# Side-chain swaps in a nanobody directed at a DUF2703 protein

The target was a DUF2703 domain-containing protein from a Calditrichota bacterium.

Target sequence: MNVELYYFEGCPSYIETEENLKMTLAELGLTEKYKMIEVSNSEDAIAKKFLGSPTIKINGIDLEHKDGNYVFGCRVYTIDGKMQGTPSIEFIKKNLKSFL

Starting nanobody, numbered sequentially along the chain: QVQLQESGGGLVQPGGSLRLSCAASGDVFDIFSAGWYRQAPGHQRELVAVKRSFRPADYTESVKGRFTISRDNARKMVYLQMNSLKPEDTAVYYCNALVTIKTDGVHSIGQYWGQGTQVTVSS

Predicted structure:
């Protein structure tokens, strides 16, 4: 399982997202490794199919299976009807299980 | 190689205080979760306290208000301040940590345990 976190430093939600991702990986015991991938600009966002910061990809596939509207900016998640910049441990765990 | 080493255990009277320390050594990039567990003779190991970077510390009910977990990330240290100690707190206390190791752009997650330190609360 290849786990990647794509981020843009100007959108600081990736900091807590990385911790949430690490906690989820540790709890599930699926893999011990992941990569942090910085997105530098709008051209890079298109090249990396970046849906905004943070984006988690599992084997190159967006955690939510979303595609399109590649943007050099911040990503907003809808979790139980609430908009959040930081996906929770439960959100990541729930979506990660669909890749099993 | 990452290793955890506890210190600060000992014999103390009821109502007394102890401060446990846990030093992480080796190639540690970050400690993102730290905890203390304890095991009394004849019992299973139980969680005492856990602290993650972005969440308030969690404590088992029997130690709330008496114990405080804290961390010094620069020194890779984890602490447990134990106040108002009771005989039922007698146990071997273990440090547990989830750490990140960073090598050539790849982050790795590891879980490590200390060897334990004895705390005995007796008159």
């Amino acid at each position: 399982m290849n786990v990647e976190l794509y981020y843009f430093e100007g959108c600081p939600s990736y900091i807590e997202t990385e911790e949430n991702l690490k906690m989820t990986l540790a709890e599930l015991g699926l893999t011990e490794k992941y990569k942090m991938i910085e997105v530098s600009n709008s051209e890079d966002a298109i090249a990396k199919k970046f849906l905004g910061s943070p984006t988690i990809k599992i084997n190159g596939i967006d955690l939510e299976h979303k595609d399109g509207n590649y943007v050099f900016g911040c990503r907003v998640y809808t979790i139980d009807g609430k908009m959040q910049g930081t996906p929770s441990i439960e959100f990541i765990k729930k979506n990660l299980k669909s890749f099993l | 190689q990452v290793q955890l080493q506890e210190s600060g255990g000992g014999l103390v009277q009821p109502g007394g205080s102890l401060r446990l320390s846990c030093a992480a050594s080796g190639d540690v990039f970050d400690i993102f979760s730290a905890g203390w567990y304890r095991q009394a003779p004849g019992h299973q190991r139980e969680l005492v306290a856990v602290k993650r970077s972005f969440r308030p510390a969690d404590y088992t009910e029997s130690v709330k208000g008496r114990f405080t977990i804290s961390r010094d990330n620069a020194r890779k240290m984890v602490y447990l301040q134990m106040n108002s100690l009771k005989p039922e707190d007698t146990a071997v206390y273990y440090c547990n940590a989830l750490v990140t190791i960073k090598t050539d752009g790849v982050h790795s997650i590891g879980q490590y345990w200390g060897q334990g330190t004895q705390v005995t609360v007796s008159s």

All structures and outcomes below were computed, and none was confirmed by experiment.

## CDR contacts along the target helix

The first step swapped Phe32 to Met in CDR1, and Ser53 to Arg and Arg55 to Gly in CDR2, rendering the binder far less potent in prediction. Phe32 had rested against the target's Lys22 and Met23, and Ser53 had hydrogen-bonded to its Glu19, whereas Arg55 only grazed its Ile89. The variant had no reliable pose, and no single swap could be blamed.

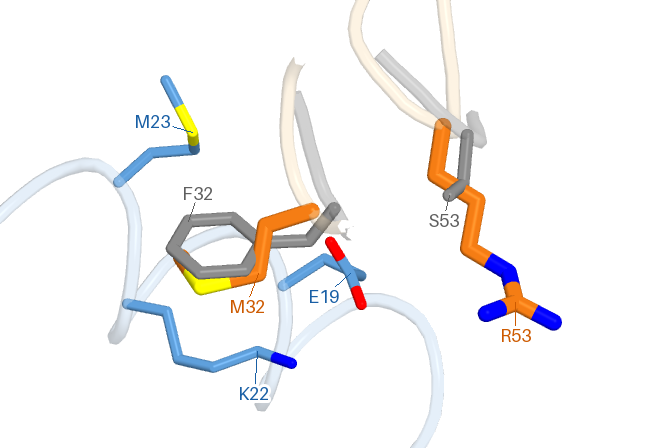
Phe32 to Met and Ser53 to Arg near target Glu19, Lys22 and Met23, with old side chains gray, new ones orange and target residues blue. Each close-up shows one of several predicted models, with close polar atoms joined by dashes; the discussion ignores those that don't recur across predictions.

I would call the next step, Phe32 to Leu with Leu98 to Tyr and Val106 to Asn in CDR3, a heavy loser for predicted binding. Leu98 had lain against the target's Met23 and Ala26, and Val106 against its Lys33 and Lys35. Three nonpolar contacts were altered together, and no dependable complex emerged.

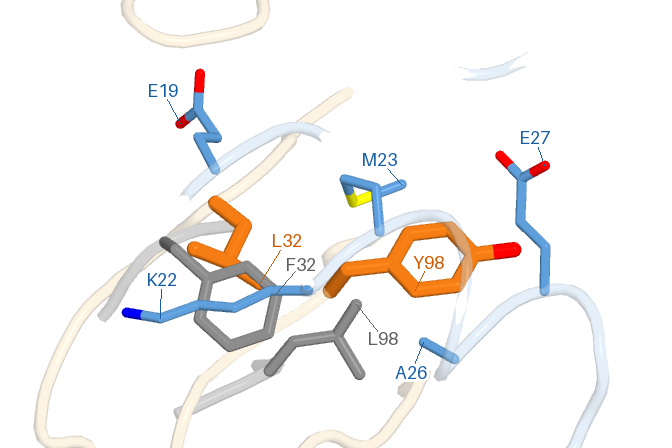
Phe32 to Leu and Leu98 to Tyr near target Lys22, Met23 and Ala26.

With Phe54 to Tyr in CDR2 and Ser108 to Ala in CDR3, the design likely ranked below the best design so far, still the original. Phe54 had covered the target's Ile15, Glu16 and Glu19, whereas Tyr54 reached only Ile15, and the backbone hydrogen bonds from binder positions 53 and 54 to Glu19 disappeared. Position 108 remained marginal, suggesting that the added hydroxyl at 54 had unsettled CDR2.

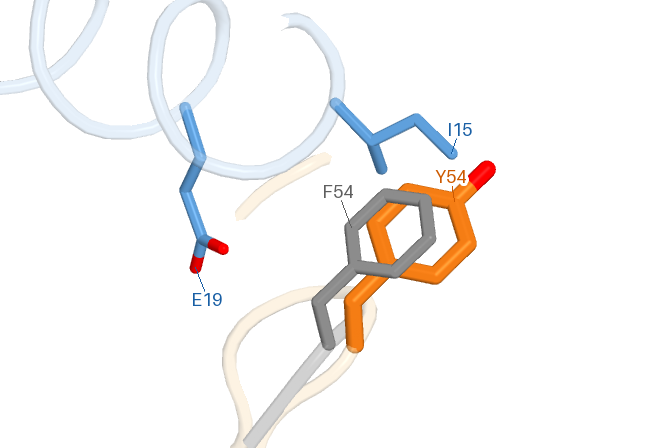
Phe54 to Tyr near target Ile15 and Glu19, with the old binder laid onto the new pose.

## CDR3 at the target strand and neighbouring helix

Swapping His107 to Tyr rendered the binder more potent in prediction, and the swap was carried forward. Both residues formed a backbone-to-backbone hydrogen bond with the target's Tyr34 and leaned on Tyr34 and Met36, so the larger ring may simply have covered this hydrophobic patch better. Nearby, the binder's Ser108 settled against target Lys33, and Ile109 gained target Ala26 while losing Tyr34 and its backbone bond to Glu32. Phe54 also lost its backbone bond to target Glu19.

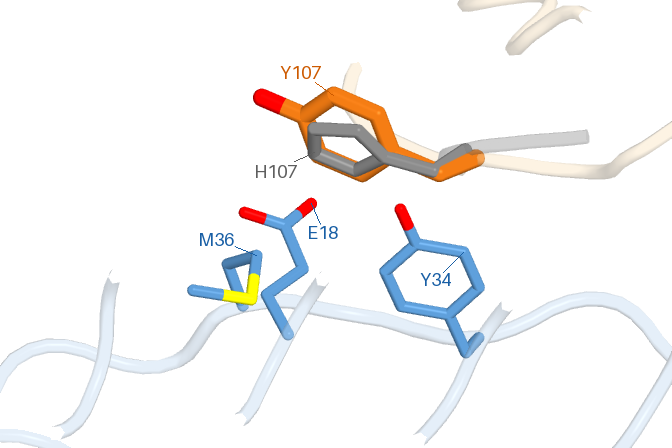
His107 to Tyr near target Glu18, Tyr34 and Met36.

I would call Asp30 to Glu in CDR1, combined with Tyr107 to Phe and Ile109 to Thr, a large loss for modelled binding. Asp30 had formed a salt bridge with the target's Lys22, and Ile109 had nestled against its Lys22, Leu25 and Ala26. No trustworthy pose remained. A polar threonine might suit that nonpolar surface poorly, but its effect was not isolated.

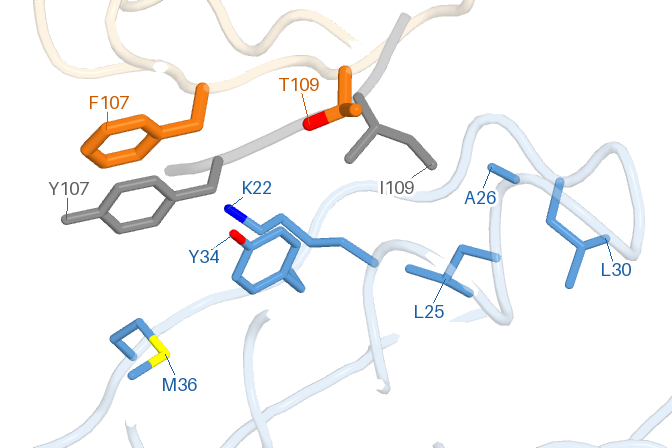
Ile109 to Thr and Tyr107 to Phe near target Leu25, Ala26, Tyr34 and Met36, with the variant laid onto the earlier pose.

With Asp30 to Arg and Leu98 to Pro, the design likely ranked far below the best design so far. Its pose was uncertain. Arginine would put a positive charge beside the target's Lys22, while proline could distort the base of CDR3 and forfeit leucine's contact with target Met23 and Ala26.

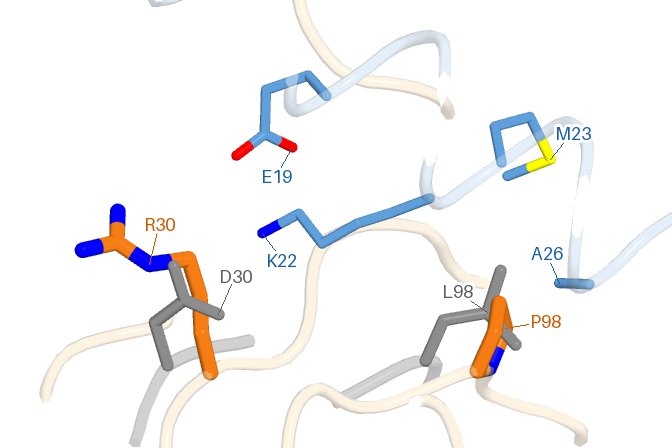
Leu98 to Pro and Asp30 to Arg near target Lys22, Met23 and Ala26.

Swapping Leu98 to Trp, Thr100 to Gln and Ser108 to Tyr rendered the binder much less potent in prediction. Gln100 extended threonine's hydrogen bonding from target Lys22 to Glu18 and Tyr34 as well, and Tyr108 stayed on target Lys33. Trp98, however, left target Met23 for Gly29 and Leu30, keeping Ala26. The binder's Ser53 lost its bonds to target Glu19, and Asp30 approached that like-charged residue. The new bonds apparently could not offset a shifted fit along the helix.

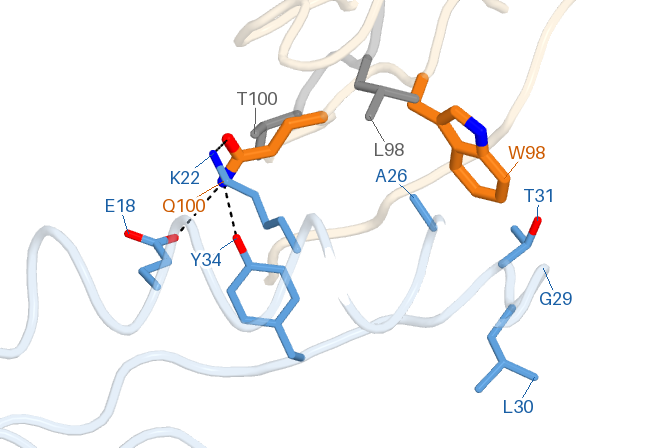
Thr100 to Gln and Leu98 to Trp near target Glu18, Lys22, Ala26, Leu30 and Tyr34.

I would call Phe32 to Asn with Ile109 to Phe a substantial loser for predicted binding. The complex could not be placed with confidence. Asparagine removed the ring beside the target's Lys22 and Met23, while phenylalanine may have crowded its Leu25 and Ala26.

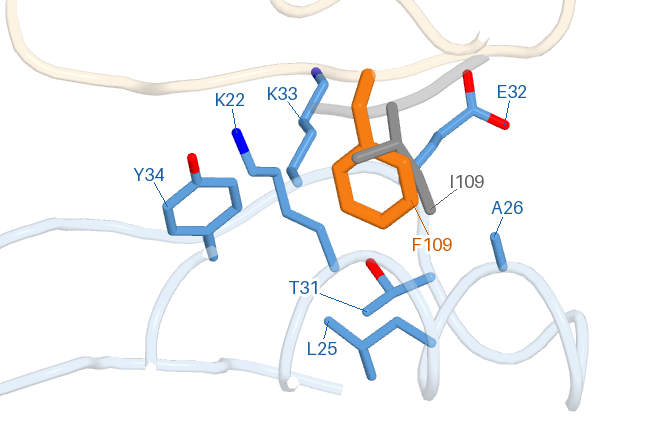
Ile109 to Phe near target Lys22, Leu25 and Ala26.

## The CDR2 contact with Glu19 and its partners

With Phe32 to Met, Ser53 to Pro and Tyr107 to Phe, the design likely ranked far below the best design so far. Again no reliable pose was found. Proline has neither a hydroxyl nor a backbone NH to offer the target's Glu19, although the other swaps may also have contributed.

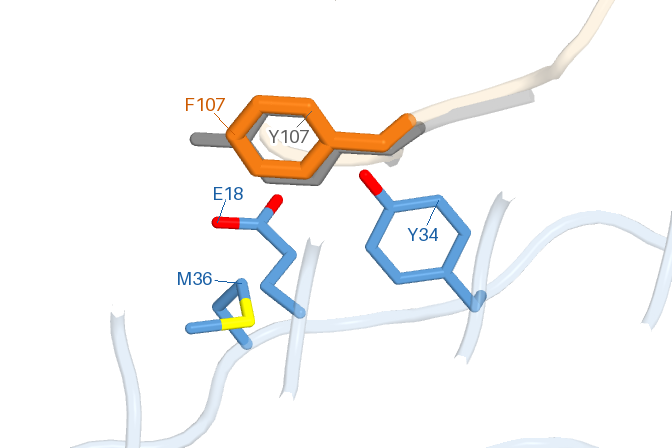
Tyr107 to Phe near target Glu18, Tyr34 and Met36.

Swapping Ser53 to Asn, Tyr107 to His and Ile109 to Val rendered the binder less potent in prediction. Asn53 hydrogen-bonded to the target's Glu19 and lay against it, though without serine's backbone bond. His107 kept its strand contacts, but Val109 touched only target Lys22, losing Leu25 and Ala26. The binder's Asp30 also drew near the negative charge of Glu19.

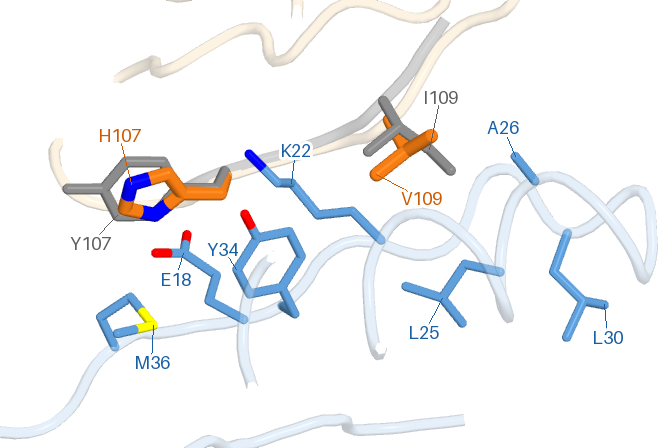
Ile109 to Val and Tyr107 to His near target Lys22, Leu25, Ala26, Tyr34 and Met36.

I would call Phe32 to Trp with Ser53 to Leu a heavy loser for computed binding. No credible pose resulted. Leucine's side chain cannot hydrogen-bond to the target's Glu19, and tryptophan may have fitted poorly over its Lys22 and Met23.

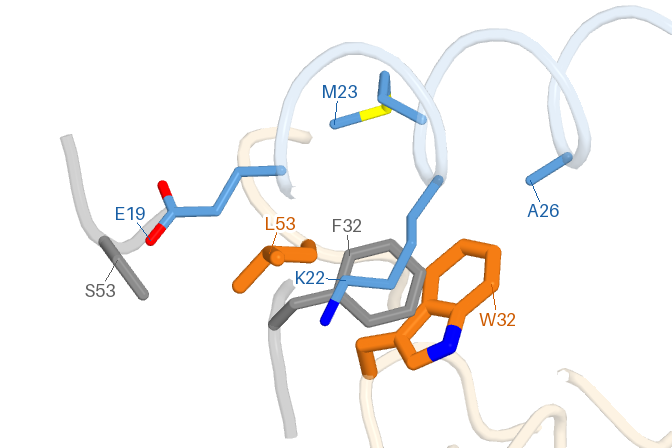
Phe32 to Trp and Ser53 to Leu near target Glu19, Lys22 and Met23.

With Ser53 to Asn and Ile109 to Val, the design likely ranked above the best design so far, and both swaps were kept. Asn53 again bonded to and lay against the target's Glu19, but Val109 now preserved isoleucine's contacts with target Lys22, Leu25 and Ala26. Neither swap could be credited alone. The earlier variant carrying both differed only in having His107, which confirmed the predicted advantage of Tyr107 and suggested that it helped to seat Val109.

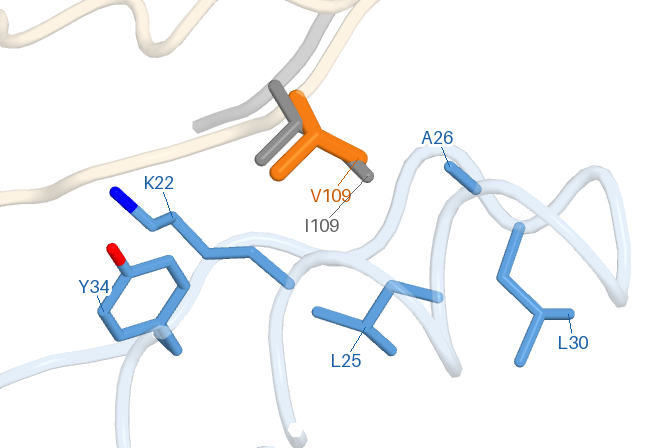
Ile109 to Val near target Lys22, Leu25 and Ala26.

## The helix face and its margins

Swapping Phe32 to Glu, Ser33 to Asn and Leu98 to Thr rendered the binder far less potent in prediction. Phe32 had by then spanned the target's Glu19, Lys22 and Met23, while Ser33 only brushed Met23. The pose became unreliable, plausibly because polar groups replaced the hydrophobic cover of Met23 and an acid was introduced beside Glu19.

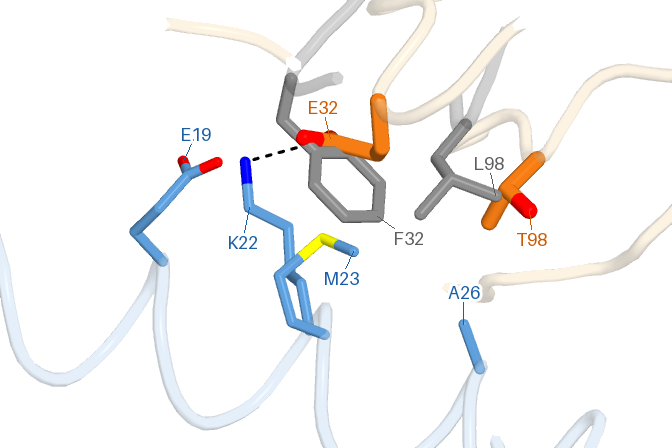
Phe32 to Glu and Leu98 to Thr near target Glu19, Lys22, Met23 and Ala26.

I would call Phe32 to Trp with Phe54 to His a large loss for predicted binding. The two phenyl rings had together covered the target helix from Ile15 to Met23. Their replacements, though still aromatic, gave no dependable pose to reveal which was responsible.

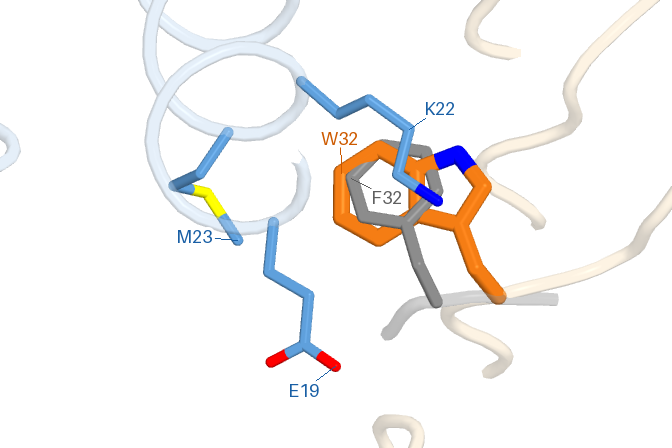
Phe32 to Trp near target Glu19, Lys22 and Met23.

With Gln111 to Thr in CDR3, the design likely ranked alongside the best design so far, and the swap was not adopted. Glutamine had made no lasting contact and threonine only skimmed the target's Ala26, consistent with a peripheral position.

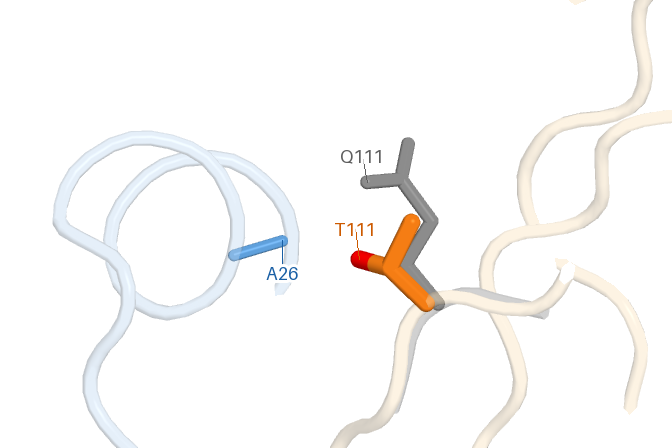
Gln111 to Thr near target Ala26.

Swapping Phe54 to Met, Val106 to Ser and Gln111 to Thr rendered the binder more potent in prediction, and all three were kept. Met54 retained only target Glu16, and Ser106 kept target Lys33 but lost Lys35. Thr111 again skimmed Ala26, while the binder's Asp30 and Thr100 both released target Lys22. These sparser contacts did not explain the gain. Since Thr111 had been neutral alone, position 54 or 106 was the likelier source.

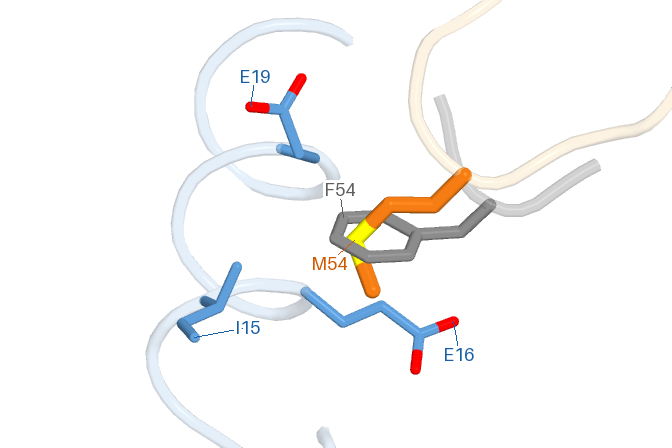
Phe54 to Met near target Ile15, Glu16 and Glu19.

## The resulting interface

The best design overall carried Asn53, Met54, Ser106, Tyr107, Val109 and Thr111. It had a confidently modelled interface and was predicted to bind far better than the starting nanobody.

Its sequence was: QVQLQESGGGLVQPGGSLRLSCAASGDVFDIFSAGWYRQAPGHQRELVAVKRNMRPADYTESVKGRFTISRDNARKMVYLQMNSLKPEDTAVYYCNALVTIKTDGSYSVGTYWGQGTQVTVSS

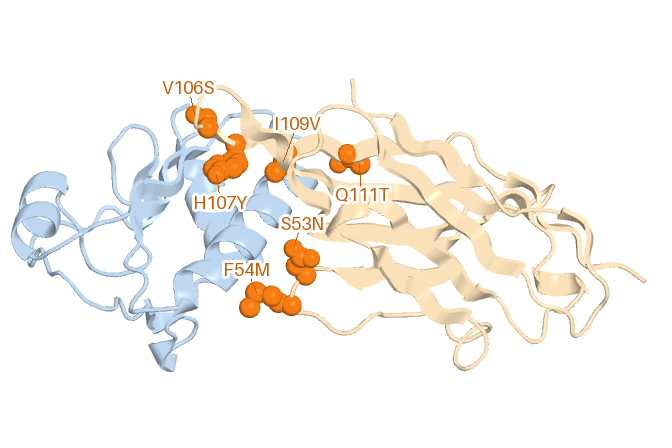
The whole final complex, with the target pale blue, the binder pale orange and side chains that differ from the start as orange spheres.

The predictions favoured nonpolar cover of the target helix, with the binder's Phe32 on Lys22 and Met23, Leu98 on Met23, and a compact aliphatic residue at 109 on Lys22, Leu25 and Ala26. They also favoured a small, neutral hydrogen-bond donor at binder position 53 facing target Glu19, and phenylalanine or methionine at 54. On the target strand, the best-supported preference was for the binder's Tyr107, paired through its backbone with Tyr34 and resting on Tyr34 and Met36. Small polar residues sufficed beside target Lys33, and the salt bridge to Lys22 was dispensable in the best design.

The predictions argued against replacing the binder's Phe32 or Leu98, placing arginine, proline or leucine at 53, or putting a polar or bulky residue at 109. All such variants fared far worse, although each carried several swaps, so these cautions remained inferences.